# Fitting a helical minibinder to Cas2

How can a helix cover a surface that is greasy in one place and charged a short distance away? This site on Cas2, a CRISPR-associated endoribonuclease from Bacillota, mixes hydrophobic strand residues with polar and charged groups. A binder has to bury the first kind without depriving the second of partners.

Target sequence: MSGKMKYYLVCYDIREPKRWKKCFRLMKGYGERIQYSVFQCYLSERAMAQLRWELAKILSKEDSLLIAPIYAPDQNKIIQWNMSAEWSPDRERFKTL

Starting 91-residue minibinder: MSEEERKKIIAAITARFNAWKLKRALRDFAKKKISEEAFVREAKNAVEAFRAAERYGLDEIVERALRSFRERARKYGGGEALRLLEEVLRQ

Predicted starting complex, target first:
Amino acid sequence: MSGKMKYYLVCYDIREPKRWKKCFRLMKGYGERIQYSVFQCYLSERAMAQLRWELAKILSKEDSLLIAPIYAPDQNKIIQWNMSAEWSPDRERFKTL
Amino acid sequence: MSEEERKKIIAAITARFNAWKLKRALRDFAKKKISEEAFVREAKNAVEAFRAAERYGLDEIVERALRSFRERARKYGGGEALRLLEEVLRQ
């Protein structure tokens, strides 16, 4: 589960301000903010699994989340939740959570 | 992977994510679900991401995103949203 560290990009669109603030505080403990609601994280697989678990406790059905490993990108490894068809043909909710 | 390659990938994904958010903001604005201020904030976020992508030679991503937005704006009769985006782009 853990061991090798990887770079991840975590992007979220959270519609409710209190949940947004909770998510922001959580993400500050896991990575660096690059832009509004976009974080770069350097994490083991175990730490990413913990982050995903914690995000799941904050997010609501109207929120959106994208987690992308940052190496030779593989579209099949991008985690997407509640993204529209225009983003990607592969838009299953909680595809890898 | 080099740091430069990583930053380029980040810029590409961030630009695409913001393009997606901007089109959602266009729809919401056209339907009067968000204010002009909220739309302009999303436009500024998107343009910031587009400028970062252009610095890495990812102009095609930006061009495609803008074309898609303009096409969507015509569909919604969204002349105001398009004007606001163009104003942000000129900054």

All structures and effects on binding described here come from computer prediction, not from laboratory measurement. Each round makes substitutions in the binder and compares the result with the working design, the best one so far.

## Round 1: arginine 16 to glutamate

Binder Arg16, in the first helix, rests against target Trp87. What happens when its charge is reversed?

Predicted stability stays about the same, so the working design stands. Glu16 touches target Trp87 and Pro89, while binder Trp20 loses its hold on target Ser84. A positive charge seems unnecessary at position 16.

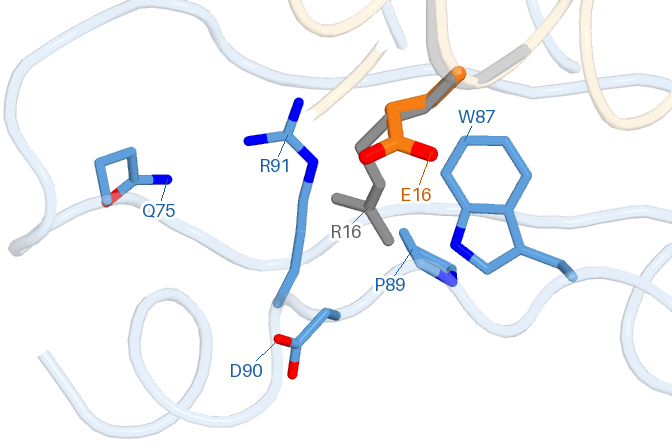
Arginine 16 to glutamate near target Trp87 and Pro89, with the old side chain gray, the new one orange and target residues blue. In every panel, a dashed line is a polar contact in that particular model; the description keeps to bonds found in a majority of the models.

## Round 2: arginine 6 to lysine, arginine 16 to serine

Binder Arg6 lies against target Tyr7 and Ile70 and hydrogen-bonds to Gln40, while binder Arg16 meets target Trp87. Can shorter side chains do these jobs?

The pair is predicted to destabilize the complex and is dropped. Lys6 keeps the packing but loses the hydrogen bond, and Ser16 only grazes target Trp87 and Phe94. Either change could be responsible.

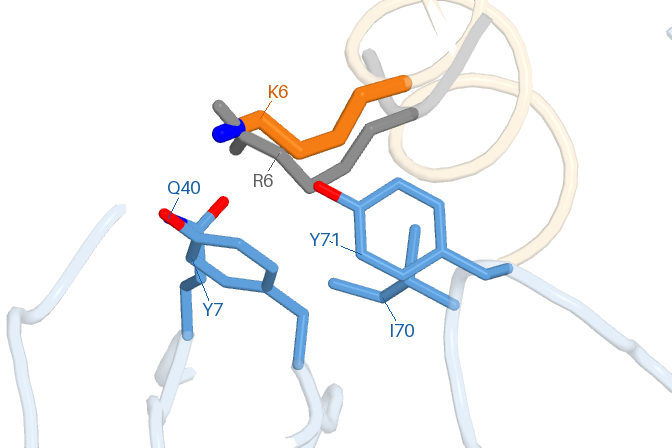
Arginine 6 to lysine beside target Tyr7, Gln40 and Ile70.

## Round 3: arginine 16 to leucine, phenylalanine 17 to tyrosine

Next to binder Arg16 and its partner, target Trp87, binder Phe17 nestles among target Cys11, Tyr12, Met83 and Trp87. How do a leucine and an added hydroxyl fare here?

They are predicted to destabilize the complex severely and are discarded. No reliable bound arrangement emerges. Burying a hydroxyl in a largely nonpolar patch may be costly, but the leucine's effect cannot be separated out.

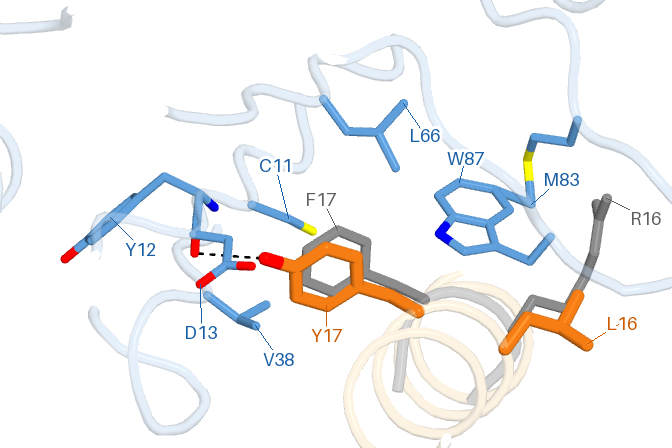
Arginine 16 to leucine and phenylalanine 17 to tyrosine, with target Cys11, Tyr12, Met83 and Trp87.

## Round 4: glutamate 42 to aspartate

Binder Glu42, in the second helix, has no consistent contact with the target. Does shortening it by one carbon matter?

The substitution is predicted to stabilize the complex, and Asp42 enters the working design. It has no steady partner at this stage either, and binder Trp20 and Glu48 lose packing against target Ser84 and Gln35, respectively. The contacts do not explain the gain.

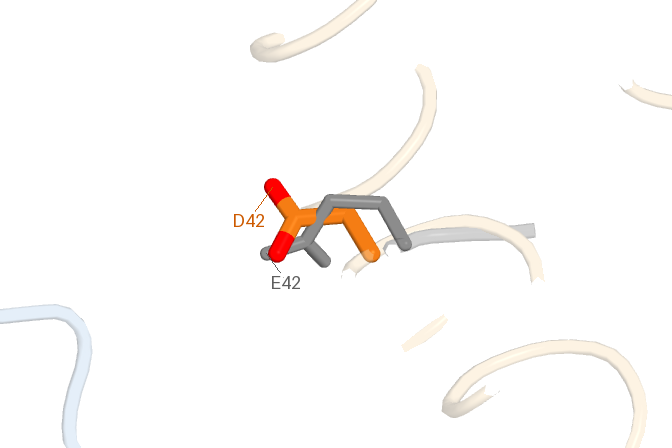
Glutamate 42 to aspartate, with no target residue close enough to draw.

## Round 5: arginine 16 to methionine

Binder Arg16 now leans on target Pro89. What does a flexible, uncharged chain do in its place?

Predicted stability is essentially unchanged, and arginine stays. Met16 settles against target Phe94 instead. As with glutamate, this stretch of the target appears to accommodate quite different side chains.

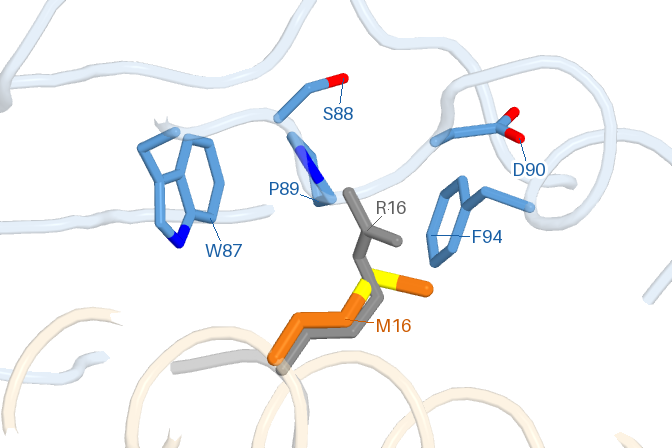
Arginine 16 to methionine near target Trp87, Pro89 and Phe94.

## Round 6: arginine 24 to glutamate

Binder Arg24, in the first helix, forms a salt bridge with target Asp13 and a hydrogen bond with Ser64, but sits close to the target's positive Arg15. Which charge suits this mixed neighborhood?

Glutamate is predicted to destabilize the complex, so arginine remains. Glu24 loses both bonds and merely brushes target Ser84. Pairing with Asp13 and Ser64 probably outweighs repulsion from Arg15, and a new salt bridge from binder Lys23 to target Glu86 does not compensate.

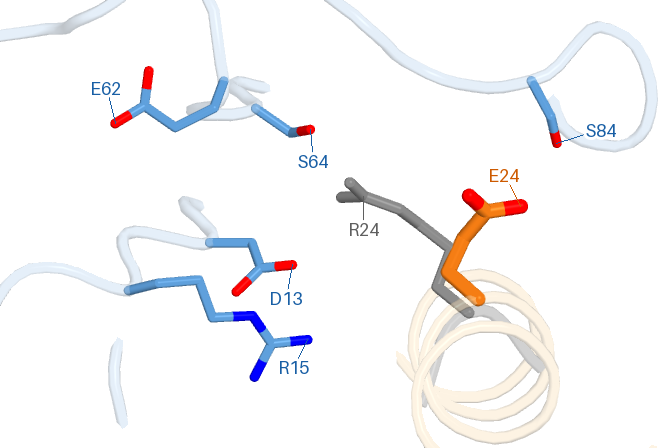
Arginine 24 to glutamate among target Asp13, Arg15 and Ser64.

## Round 7: arginine 41 to phenylalanine

Binder Arg41, in the second helix, lies against target Tyr36. How does one aromatic ring fare beside another?

The complex is predicted to be about as stable as before, and the substitution is not kept. Phe41 also packs against Tyr36, suggesting that either side chain can supply this contact.

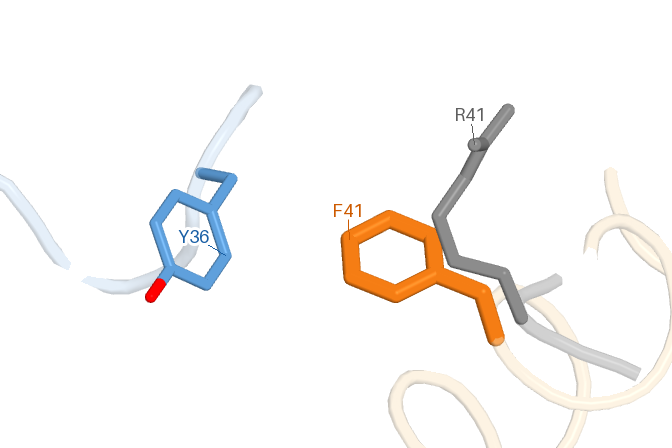
Arginine 41 to phenylalanine beside target Tyr36.

## Round 8: arginine 6 to lysine

Binder Arg6 touches target Tyr7 and hydrogen-bonds to Gln40. What does lysine do when it is the only substitution?

It is predicted to destabilize the complex and is set aside. Lys6 touches target Tyr7 and Ile70, but the hydrogen bond disappears, as does binder Ile10's contact with Gln40. Since the charge is preserved, the reach and bonding geometry of arginine's guanidinium group are the likely difference.

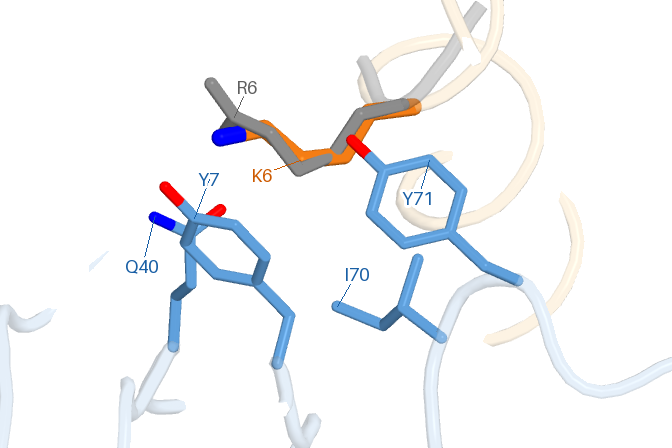
Arginine 6 to lysine with target Tyr7, Gln40 and Ile70.

## Round 9: tryptophan 20 to leucine

Binder Trp20, in the first helix, contacts target Ser64, Met83 and Trp87 and hydrogen-bonds to Ser84. Is a smaller, purely nonpolar side chain enough?

Leucine is predicted to destabilize the complex and is not adopted. It touches target Ser84, Glu86 and Trp87, but no longer reaches Ser64 or Met83 and cannot make the side-chain hydrogen bond. The pocket seems to call for both reach and a polar group.

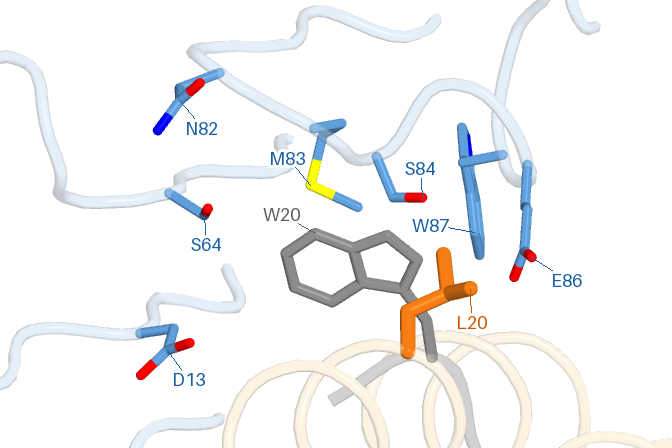
Tryptophan 20 to leucine near target Ser64, Met83, Ser84 and Trp87.

## Round 10: glutamate 48 to histidine

Binder Glu48, in the second helix, only skims target Gln35. What follows if a ring takes its place?

The predicted result is a destabilized complex, so glutamate stays. His48 actually packs more closely against Gln35, which leaves the loss unexplained. More contact need not mean better predicted binding.

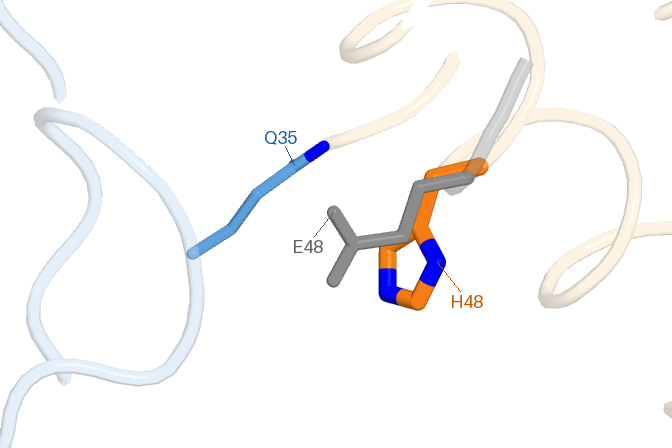
Glutamate 48 to histidine beside target Gln35.

## Round 11: tryptophan 20 to tyrosine

Binder Trp20 still spans target Ser64, Met83 and Trp87, with a hydrogen bond to Ser84. How does a different polar aromatic compare?

Tyrosine is predicted to stabilize the complex and joins the working design. Tyr20 retains the packing, extends it to target Ser84 and Glu86, and hydrogen-bonds to Ser64 and the Ser84 backbone. Its hydroxyl can both donate and accept hydrogen bonds, which probably suits this serine-lined pocket. Binder Arg24 also gains a bond to the target's Glu62 backbone.

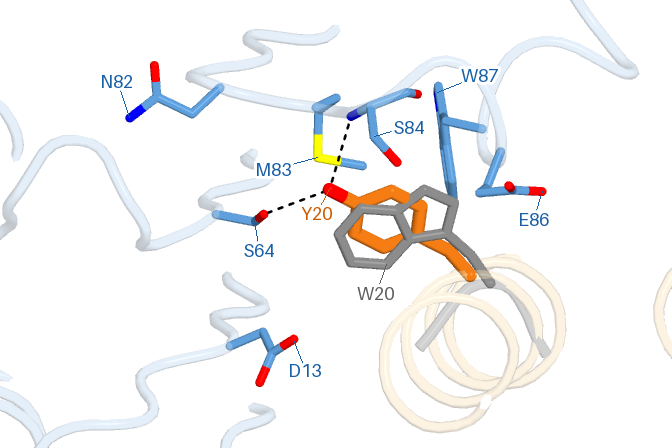
Tryptophan 20 to tyrosine among target Ser64, Met83, Ser84, Glu86 and Trp87.

## Round 12: arginine 24 to methionine, arginine 41 to glutamate

Binder Arg24 bonds to target Asp13, Ser64 and the Glu62 backbone. Binder Arg41 rests on target Tyr36, near the like-charged Arg15. What comes of replacing both?

A large destabilization is predicted, with no dependable docking, and neither substitution is kept. Methionine cannot reproduce Arg24's polar bonds, a plausible cause, though Glu41 may contribute.

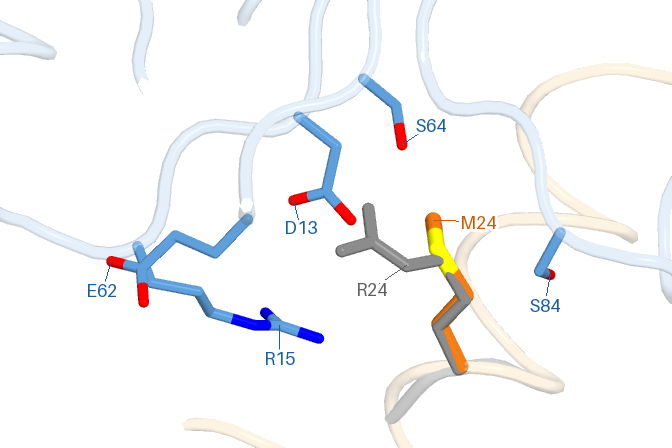
Arginine 24 to methionine, overlaid on the earlier design's pose, with target Asp13, Glu62 and Ser64.

## Round 13: arginine 6 to methionine, phenylalanine 17 to methionine

Binder Arg6 meets target Tyr7, Ile70 and Gln40, while binder Phe17 contacts target Cys11, Tyr12, Asp13, Leu66 and Met83. Can methionines fill both places?

Together they are predicted to destabilize the complex greatly and are rejected. The binder's placement becomes uncertain. Losing the hydrogen bond to Gln40, the rigid ring, or both could account for this.

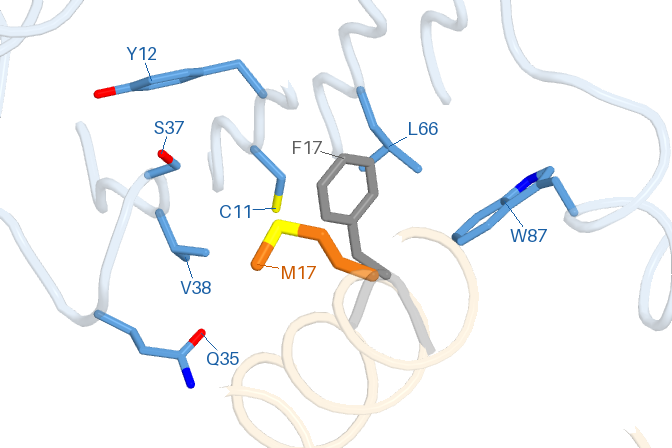
Phenylalanine 17 to methionine, overlaid on the earlier design's pose, with target Cys11, Tyr12 and Leu66.

## Round 14: lysine 21 to arginine, asparagine 45 to histidine

Binder Lys21, in the first helix, touches target Asp13. Binder Asn45, in the second, touches target Tyr36 and makes a backbone hydrogen bond with Gln35. What do bulkier polar groups do here?

The pair is predicted to stabilize the complex, and both are carried forward. Arg21 stays against Asp13 and adds hydrogen bonds to Gln35 and the Tyr36 backbone. His45 preserves asparagine's contacts, while binder Arg41 leaves Tyr36. The new bonds are a plausible explanation, but neither substitution is tested alone.

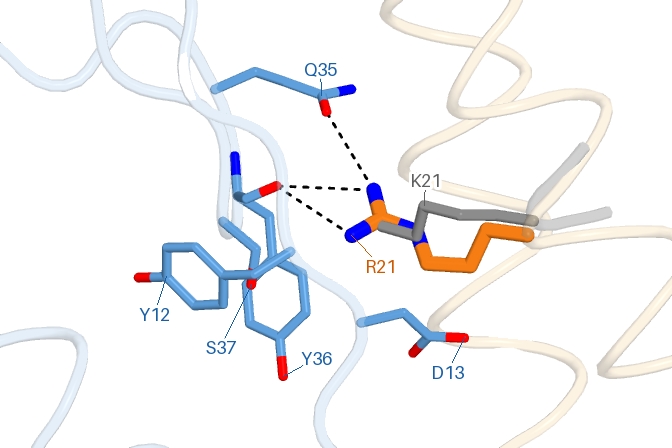
Lysine 21 to arginine near target Asp13, Gln35 and Tyr36.

## Round 15: glutamate 3 to alanine, arginine 24 to glutamine

Binder Glu3, early in the first helix, has no steady target partner, whereas binder Arg24 engages target Asp13, Glu62 and Ser64. Can the design trade them for alanine and a neutral hydrogen-bonding group?

The combination is predicted to destabilize the complex sharply and is dropped. No trustworthy bound structure results. Glutamine's shorter reach and missing charge are the likelier cause, although the alanine cannot be cleared.

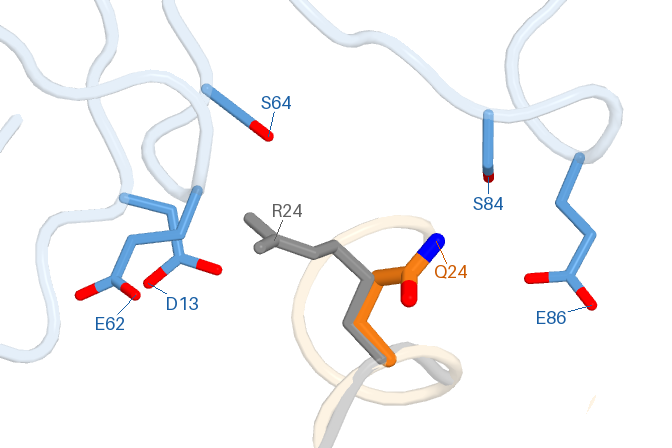
Arginine 24 to glutamine, overlaid on the earlier design's pose, with target Asp13, Glu62 and Ser64.

## Round 16: threonine 14 to leucine

Binder Thr14, in the first helix, lightly touches target Leu9, Gln35 and Val38. What does a larger hydrophobic side chain make of that space?

Leucine is predicted to destabilize the complex markedly, so threonine stays. Leu14 presses against Val38, and binder Ile10 loses target Ile34. The extra bulk may nudge the helix off the strands, though these modest contact changes do not fully explain so large a loss.

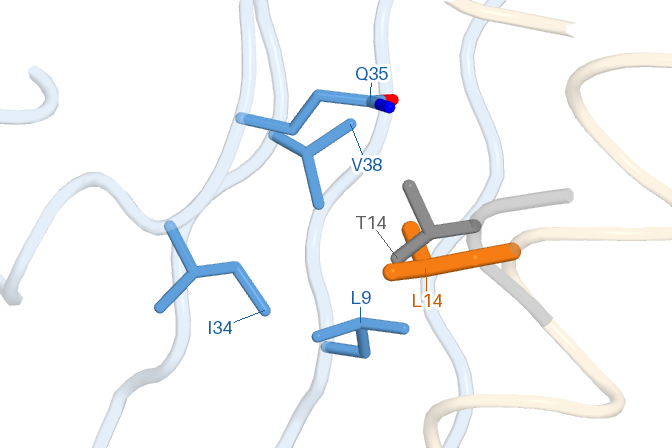
Threonine 14 to leucine among target Leu9, Ile34, Gln35 and Val38.

## Round 17: phenylalanine 17 to threonine, alanine 25 to proline

Binder Phe17 sits against target Cys11, Tyr12, Leu66 and Met83, and binder Ala25 grazes target Arg15. How does the first helix respond to these substitutions?

The complex is predicted to be strongly destabilized, with no convincing bound arrangement, and the working design stands. Threonine probably leaves the hydrophobic patch underfilled, and proline may disrupt the helix. Their effects cannot be separated.

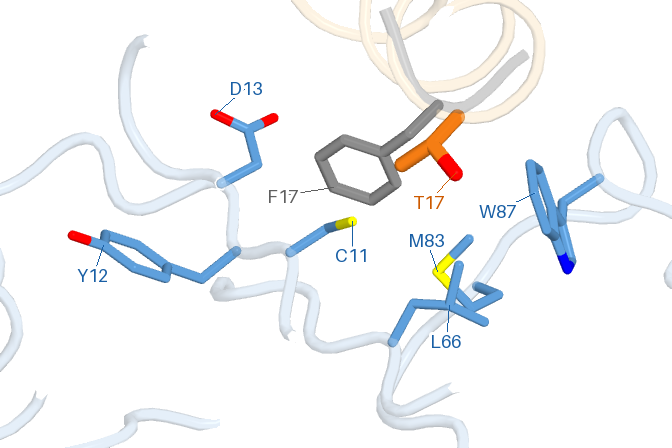
Phenylalanine 17 to threonine, overlaid on the earlier design's pose, with target Cys11, Tyr12, Leu66 and Met83.

## What this target wants from a binder

The best design carries Tyr20, Arg21, Asp42 and His45. It is predicted to form a far more stable complex than the starting design, and its interface is modelled with confidence. Here binder Asp42 makes a salt bridge with target Arg15, which was not seen when the aspartate was introduced.

Final sequence: MSEEERKKIIAAITARFNAYRLKRALRDFAKKKISEEAFVRDAKHAVEAFRAAERYGLDEIVERALRSFRERARKYGGGEALRLLEEVLRQ

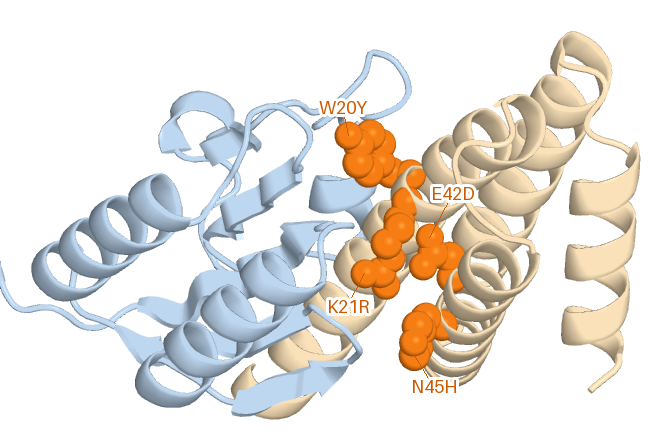
The whole final complex, with the target pale blue, the binder pale orange and the side chains that differ from the start as orange spheres.

The predictions favor a first helix that carries most of the interface. Binder Ile9, Ile10 and Ile13 cover the nonpolar surface around target Leu9, Ile34 and Ile70, and Phe17 fills the patch at target Cys11, Tyr12, Leu66 and Met83. Every variant replacing Phe17 fares far worse, though each includes another substitution.

Around this core, the predictions favor well-placed polar groups: arginine at binder position 6 for target Gln40, tyrosine at 20 for Ser64 and Ser84, and arginine at 24 for Asp13, Glu62 and Ser64. Arg21 and His45 are favored as a pair beside target Gln35 and Tyr36, and aspartate is preferred to glutamate at 42. Binder position 16 tolerates glutamate or methionine, and 41 tolerates phenylalanine.

The predictions argue against lysine at binder position 6, leucine at 14 or 20, histidine at 48, and giving up the positive charge at 24.